The target is an (S)-ureidoglycine aminohydrolase cupin domain-containing protein from Actinomycetes, possibly just one domain of it. Its site is a patch of strands and adjoining loops, approached here by a nanobody.

Target sequence: MRKSQIDATEYEPFLEDGQQLGEVHWLRQSSGAEVVHLAGVWRISPEEAPESFEYPFETEETIHVLEGSVTIDVPGAEPLFLTEGDIASFTKGTVSTWTVQAPFRKFFVCS

Starting nanobody: EVQLVESGGGVVQPGGSLRLSCVASRIDYRLDVVAWYRQTPGNQRDWLATILRNGRTFYADSVKGRFTVSRDNAKNTVYLQMNSLRPEDTALYYCRDHKYDYWGQGTLVTVSS

Numbering is sequential along each chain, not an antibody scheme. All structures and binding effects here are computed, not measured.

At the start, the nanobody's CDR2 lies across the target's Thr71, Asp73 and Thr99, while its Val33 and His98 meet the target's Phe81. From the framework, Tyr37 hydrogen-bonds to the target's Glu78, and Trp47 rests against that residue and the target's Pro79. Every edit is to the nanobody, and each variant is built on the incumbent, the best design so far.

What happens with threonine in place of Leu52 and serine in place of Asn54 in CDR2, plus arginine in place of His98 and tyrosine in place of Lys99 in CDR3?

Prediction: The edits are expected to hurt, and the start remains the incumbent. Leu52 lies against the target's Thr71 and Thr99, and His98 against its Phe81. The variant cannot be placed reliably, so its contacts are unknown.

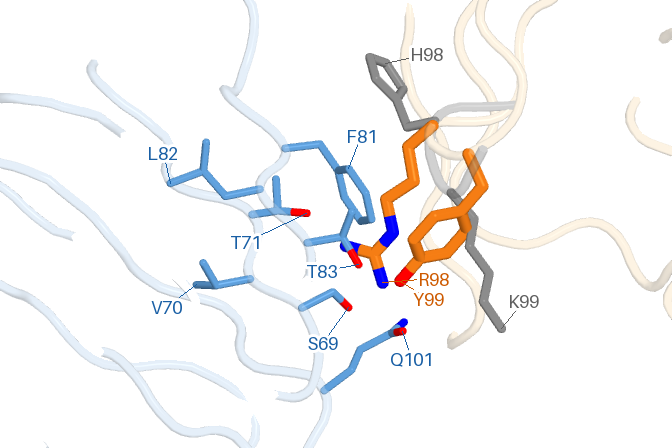
Arg98 and Tyr99 overlaid on the earlier pose near the target's Phe81 and Thr83, with old side chains gray, new ones orange and target residues blue. Only one of the repeated predictions is pictured each time, with dashes for its possible hydrogen bonds; some don't hold up in repeat predictions, and the text doesn't count them.

How about serine in place of Arg53, in CDR2, and lysine in place of His98?

Prediction: This pair is predicted to improve binding and becomes the incumbent. Arg53 only leans on the target's Gln101, whereas Ser53 hydrogen-bonds to it. Lys98 keeps histidine's contact with the target's Phe81, adding a salt bridge to its Glu78 and a hydrogen bond to its Pro79 backbone. A flexible, positive side chain plausibly suits this acidic loop, though the edits share the credit.

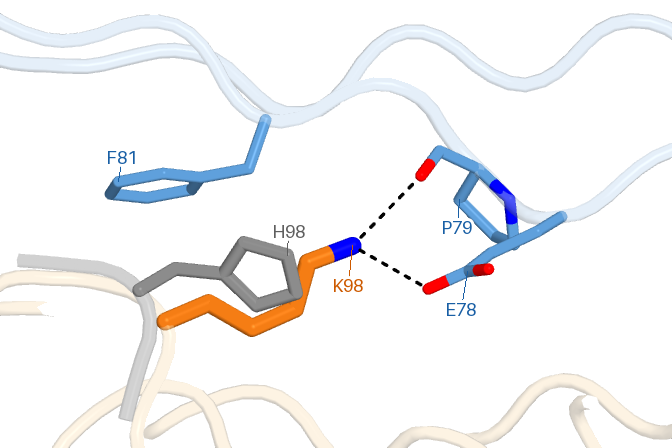
Lysine in place of His98, beside the target's Glu78, Pro79 and Phe81.

What of tyrosine in place of Phe58, in CDR2, and glutamate in place of Lys98?

Prediction: A much weaker binder is expected. No dependable pose emerges. Tyrosine adds a hydroxyl to the ring covering the target's Asp73 and Pro79, while glutamate probably turns attraction to its Glu78 into repulsion.

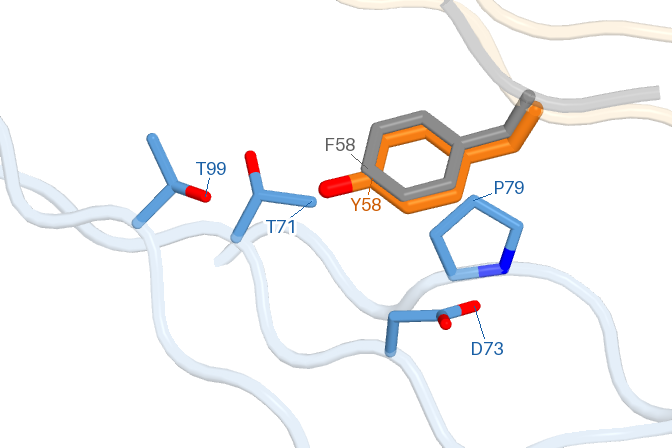
Tyrosine in place of Phe58, near the target's Asp73 and Pro79.

Suppose CDR2 takes asparagine in place of Thr50 and threonine in place of Arg56?

Prediction: By the score, this is far inferior. Thr50 grazes the target's Pro79, and Arg56 hydrogen-bonds to its Ser52 and Thr99. Threonine may lack the reach for those bonds, but the variant's placement is too uncertain to tell.

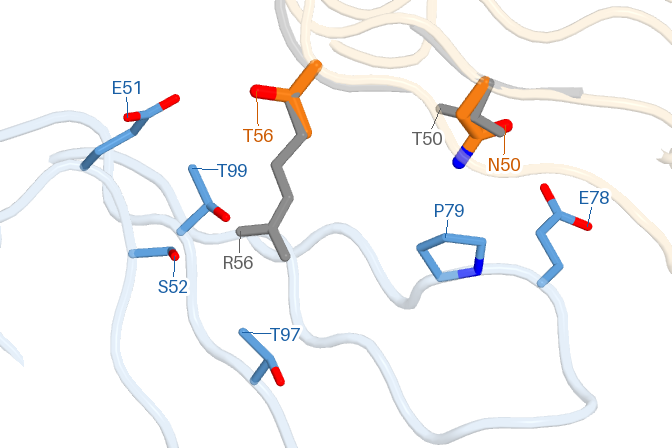
Thr56 and Asn50 overlaid on the earlier pose, near the target's Ser52, Pro79 and Thr99.

What follows from arginine in place of Ser53, aspartate in place of Gly55, tyrosine in place of Phe58 and glutamine in place of Lys98?

Prediction: These edits are predicted to impair binding severely. The complex is unresolved. Gly55 has no lasting contact to lose, but neutral glutamine cannot keep the salt bridge to the target's Glu78, and the serine bonded to its Gln101 is gone.

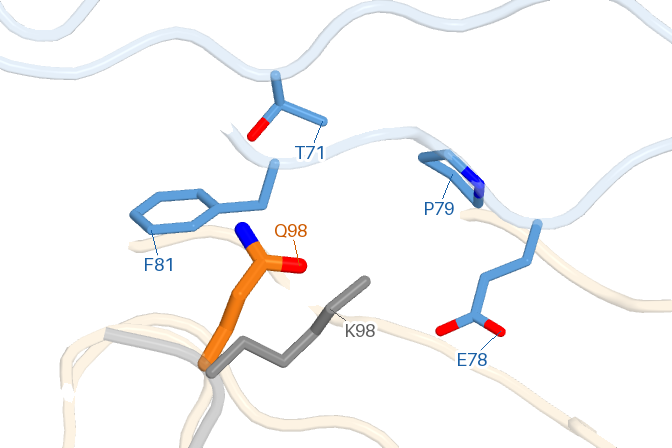
Glutamine in place of Lys98, overlaid on the earlier pose by the target's Glu78 and Phe81.

And alanine in place of Val33 in CDR1, serine in place of Leu52, tyrosine in place of Arg56 and leucine in place of Lys99?

Prediction: The set is expected to hurt badly. Val33 and Lys99 both touch the target's Phe81, and Leu52 and Arg56 both meet its Thr99. Smaller side chains at 33 and 52 may loosen the fit, though no reliable pose shows this.

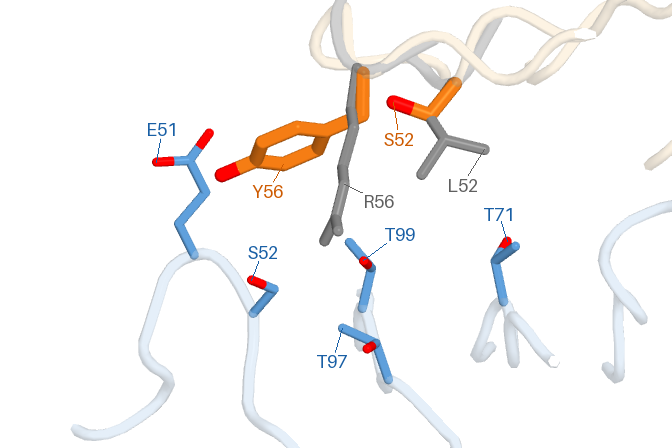
Tyr56 and Ser52 overlaid on the earlier pose, near the target's Ser52, Thr71 and Thr99.

What about just alanine in place of Val33 and glutamate in place of Lys98?

Prediction: This variant is far inferior by the score. Its orientation is uncertain. It probably covers less of the target's Phe81 while setting a negative charge beside its Glu78.

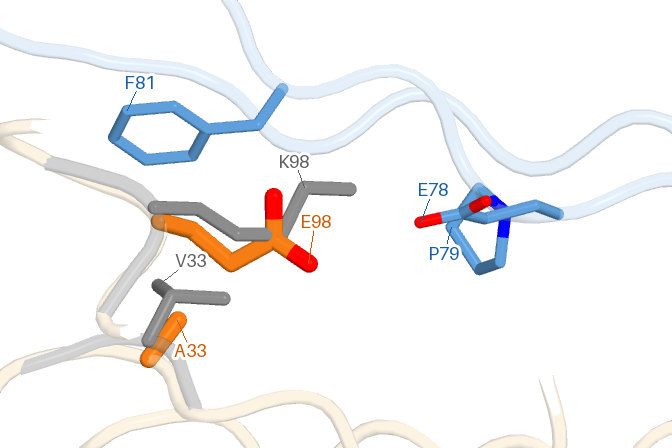
Glu98 and Ala33 overlaid on the earlier pose, by the target's Glu78 and Phe81.

What does arginine in place of Lys99 do alone?

Prediction: It is expected to give a stronger binder, and is carried forward. Like lysine, arginine lies against the target's Phe81, but it also hydrogen-bonds to the target's Ser69 and Thr83. The charge is unchanged, so the likely advantage is the broad guanidinium group, which can serve several hydroxyls at once.

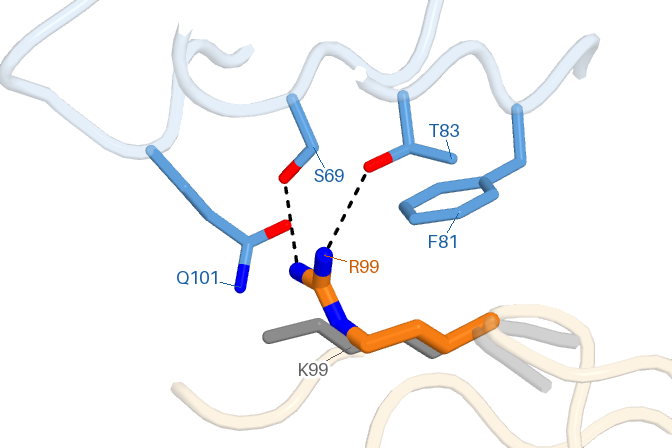
Arginine in place of Lys99, among the target's Ser69, Phe81, Thr83 and Gln101.

How does the design fare with glutamine in place of Ala35 in CDR1, threonine in place of Asn54, histidine in place of Arg56 and arginine in place of Lys98?

Prediction: A far weaker binder is expected. Ala35 and Asn54 only brush the target, while Arg56 and Lys98 supply hydrogen bonds. Arginine preserves the charge facing the target's Glu78, yet the variant finds no trustworthy pose, and no single edit can be blamed.

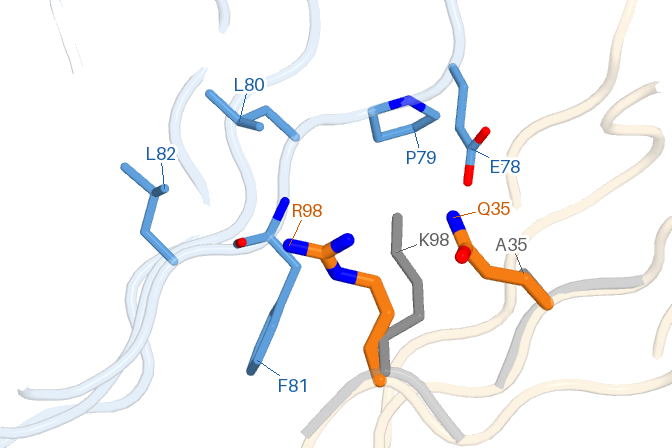
Arg98 and Gln35 overlaid on the earlier pose, near the target's Glu78, Pro79 and Phe81.

What if the only edit is tyrosine in place of Thr50?

Prediction: It is predicted to impair binding greatly. Where threonine skims the target's Pro79, tyrosine presses against that residue and the target's Thr71, hydrogen-bonding to the latter. However, Lys98 loses its bond to the target's Pro79 backbone. The bulky ring may disturb the surrounding fit by more than its own contacts repay.

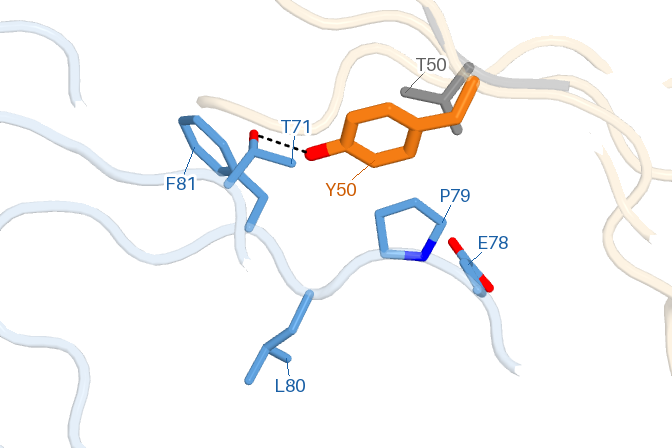
Tyrosine in place of Thr50, beside the target's Thr71 and Pro79.

What comes of serine in place of Leu52 and asparagine in place of Phe58?

Prediction: The pair is expected to hurt a great deal. No clear pose results. Both edits trade a hydrophobic side chain for a smaller polar one, probably uncovering the target's surface around Thr71 and Pro79.

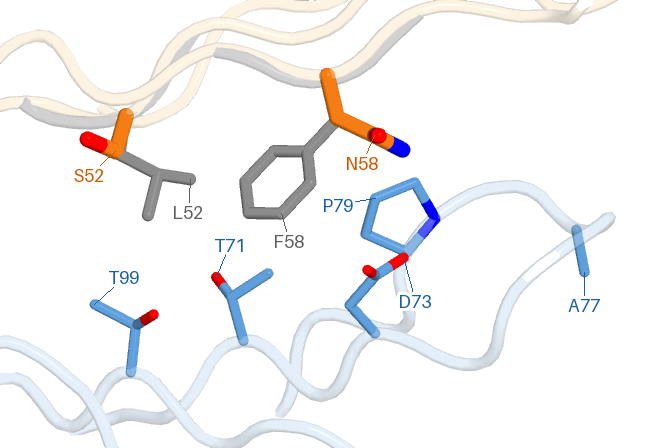
Asn58 and Ser52 overlaid on the earlier pose, near the target's Thr71, Asp73 and Pro79.

And isoleucine in place of Ala35, with threonine in place of Ser53?

Prediction: The score rates this far inferior. Threonine retains a hydroxyl that could bond to the target's Gln101, so crowding by isoleucine near its Glu78 is one suspect. Without a settled pose, that remains a guess.

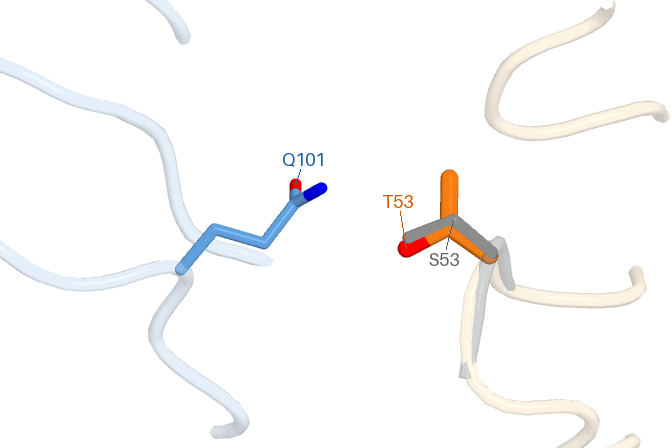
Threonine in place of Ser53, overlaid on the earlier pose beside the target's Gln101.

What happens with serine in place of Arg30 in CDR1, threonine in place of Leu52, tyrosine in place of Ser53 and lysine in place of Arg56?

Prediction: The combination is predicted to improve binding and takes over as incumbent. Position 30 makes no lasting contact either way, and Thr52 keeps leucine's contacts with the target's Thr71 and Thr99. Tyr53 trades serine's bond to the target's Gln101 for packing against it and a hydrogen bond to the target's Val100 backbone. Lys56 gives up arginine's hydrogen bonds and only skims the surface.

Elsewhere, Thr50 settles onto the target's Pro79, and Asn54 bonds to its Glu51 backbone. CDR2 seems to sit better as a whole, though no edit can be credited alone.

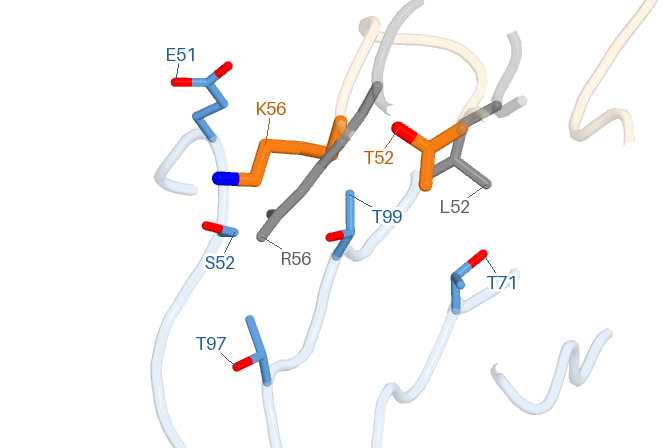
Lys56 and Thr52 near the target's Glu51, Ser52, Thr71 and Thr99.

What about leucine in place of Phe58 by itself?

Prediction: It is expected to hurt. Leucine still touches the target's Asp73 and Pro79, but Thr50 loses its packing on that proline, and Lys98 its bond to the proline's backbone. Phenylalanine's flat ring may steady this loop for its neighbours.

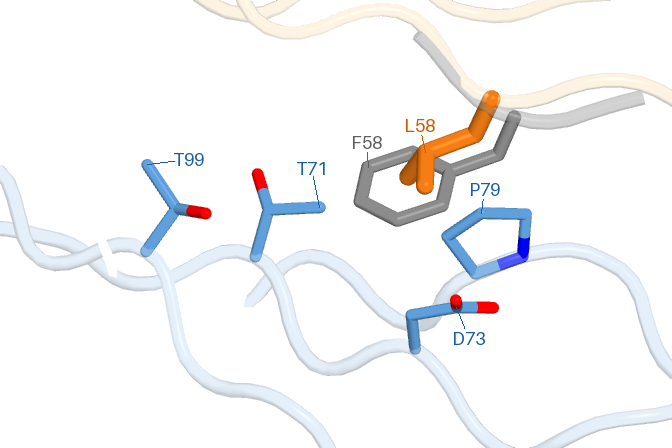
Leucine in place of Phe58, by the target's Asp73 and Pro79.

Suppose we combine isoleucine in place of Ala35, serine in place of Thr50, methionine in place of Tyr53 and histidine in place of Arg99?

Prediction: This is expected to be a much weaker binder. Its placement is unreliable. Methionine lacks tyrosine's hydroxyl, and histidine probably cannot span the target's Ser69, Thr83 and Gln101, all of which Arg99 now hydrogen-bonds to.

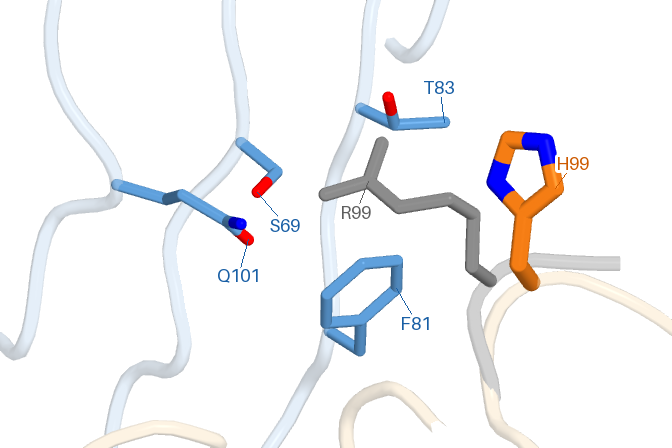
Histidine in place of Arg99, overlaid on the earlier pose near the target's Ser69, Thr83 and Gln101.

What of methionine in place of Ala35, proline in place of Thr50, serine in place of Phe58 and, in CDR3, lysine in place of Arg96?

Prediction: The edits are predicted to impair binding sharply. Ala35 and Arg96 merely graze the target's Glu78, whereas Thr50 and Phe58 cover its Pro79. Losing the ring or distorting the backbone with proline might explain why no firm pose appears.

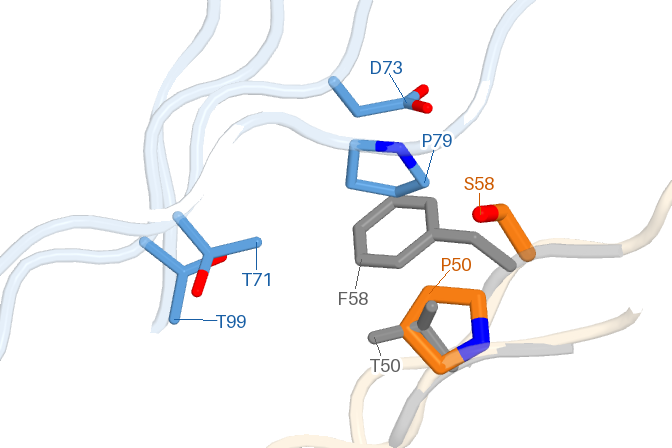
Ser58 and Pro50 overlaid on the earlier pose, near the target's Asp73 and Pro79.

How about serine in place of Phe58 and glutamate in place of Arg99?

Prediction: By the score, the variant is greatly inferior. Its contacts cannot be read with confidence. Serine would cover little of the target's Pro79, and glutamate cannot donate arginine's hydrogen bonds.

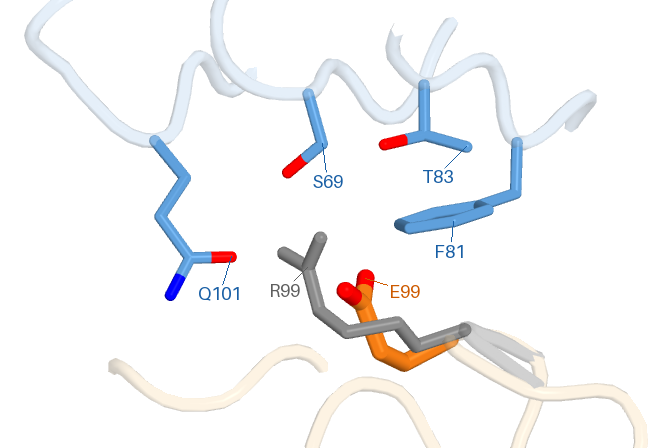
Glutamate in place of Arg99, overlaid on the earlier pose near the target's Ser69, Phe81 and Thr83.

What does glutamine in place of Phe58 do alone?

Prediction: A weaker binder is expected. Glutamine keeps contact with the target's Asp73 and Pro79 and even adds a hydrogen bond to the aspartate, so the contacts alone do not explain the loss. As with leucine, the missing ring may matter.

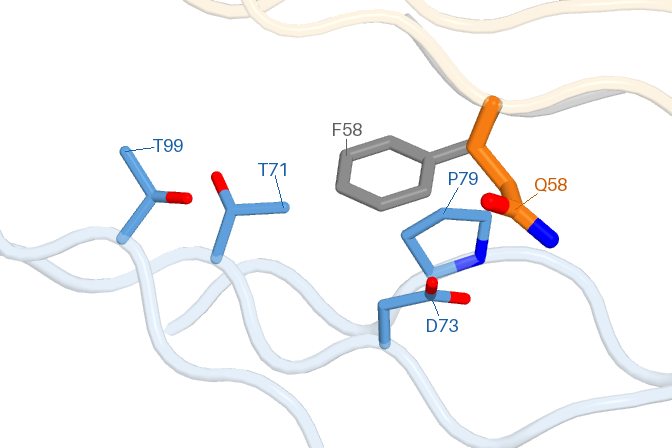
Glutamine in place of Phe58, by the target's Asp73 and Pro79.

The best design overall carries Ser30, Thr52, Tyr53, Lys56, Lys98 and Arg99. It is predicted to bind far better than the start, though its modelled interface is only moderately confident.

Final nanobody: EVQLVESGGGVVQPGGSLRLSCVASRIDYSLDVVAWYRQTPGNQRDWLATITYNGKTFYADSVKGRFTVSRDNAKNTVYLQMNSLRPEDTALYYCRDKRYDYWGQGTLVTVSS

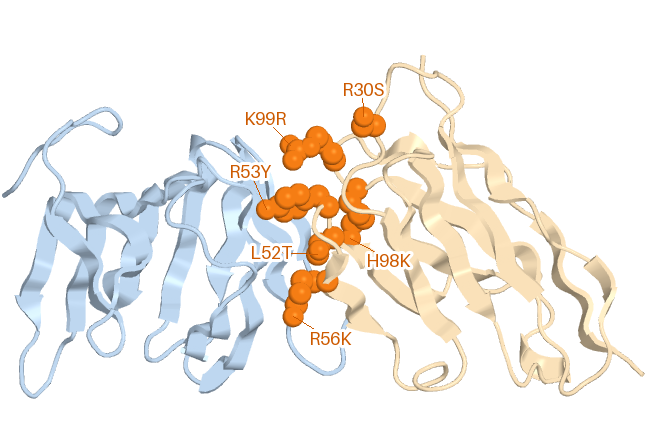
The whole final complex, target pale blue and nanobody pale orange, with side chains that differ from the start as orange spheres.

What, then, does this target want? In CDR3, the predictions favor lysine at 98, pairing with the target's Glu78, and arginine at 99, bonding to its Ser69, Thr83 and Gln101. Both join Val33 against the target's Phe81, while the unedited Tyr37 and Trp47 hold its loop around Glu78.

In CDR2, they favor phenylalanine at 58 and a compact threonine at 50 over the target's Pro79. Thr52 against the target's Thr71 and Thr99, with Tyr53 and Asn54 bonding to the target's backbone, is supported as a group.

The clearest things to avoid are tyrosine at 50 and leucine or glutamine at 58, each predicted to hurt alone. Glutamate at 98 or 99, serine at 52 and larger residues at 35 also look unfavorable, but appear only alongside other edits.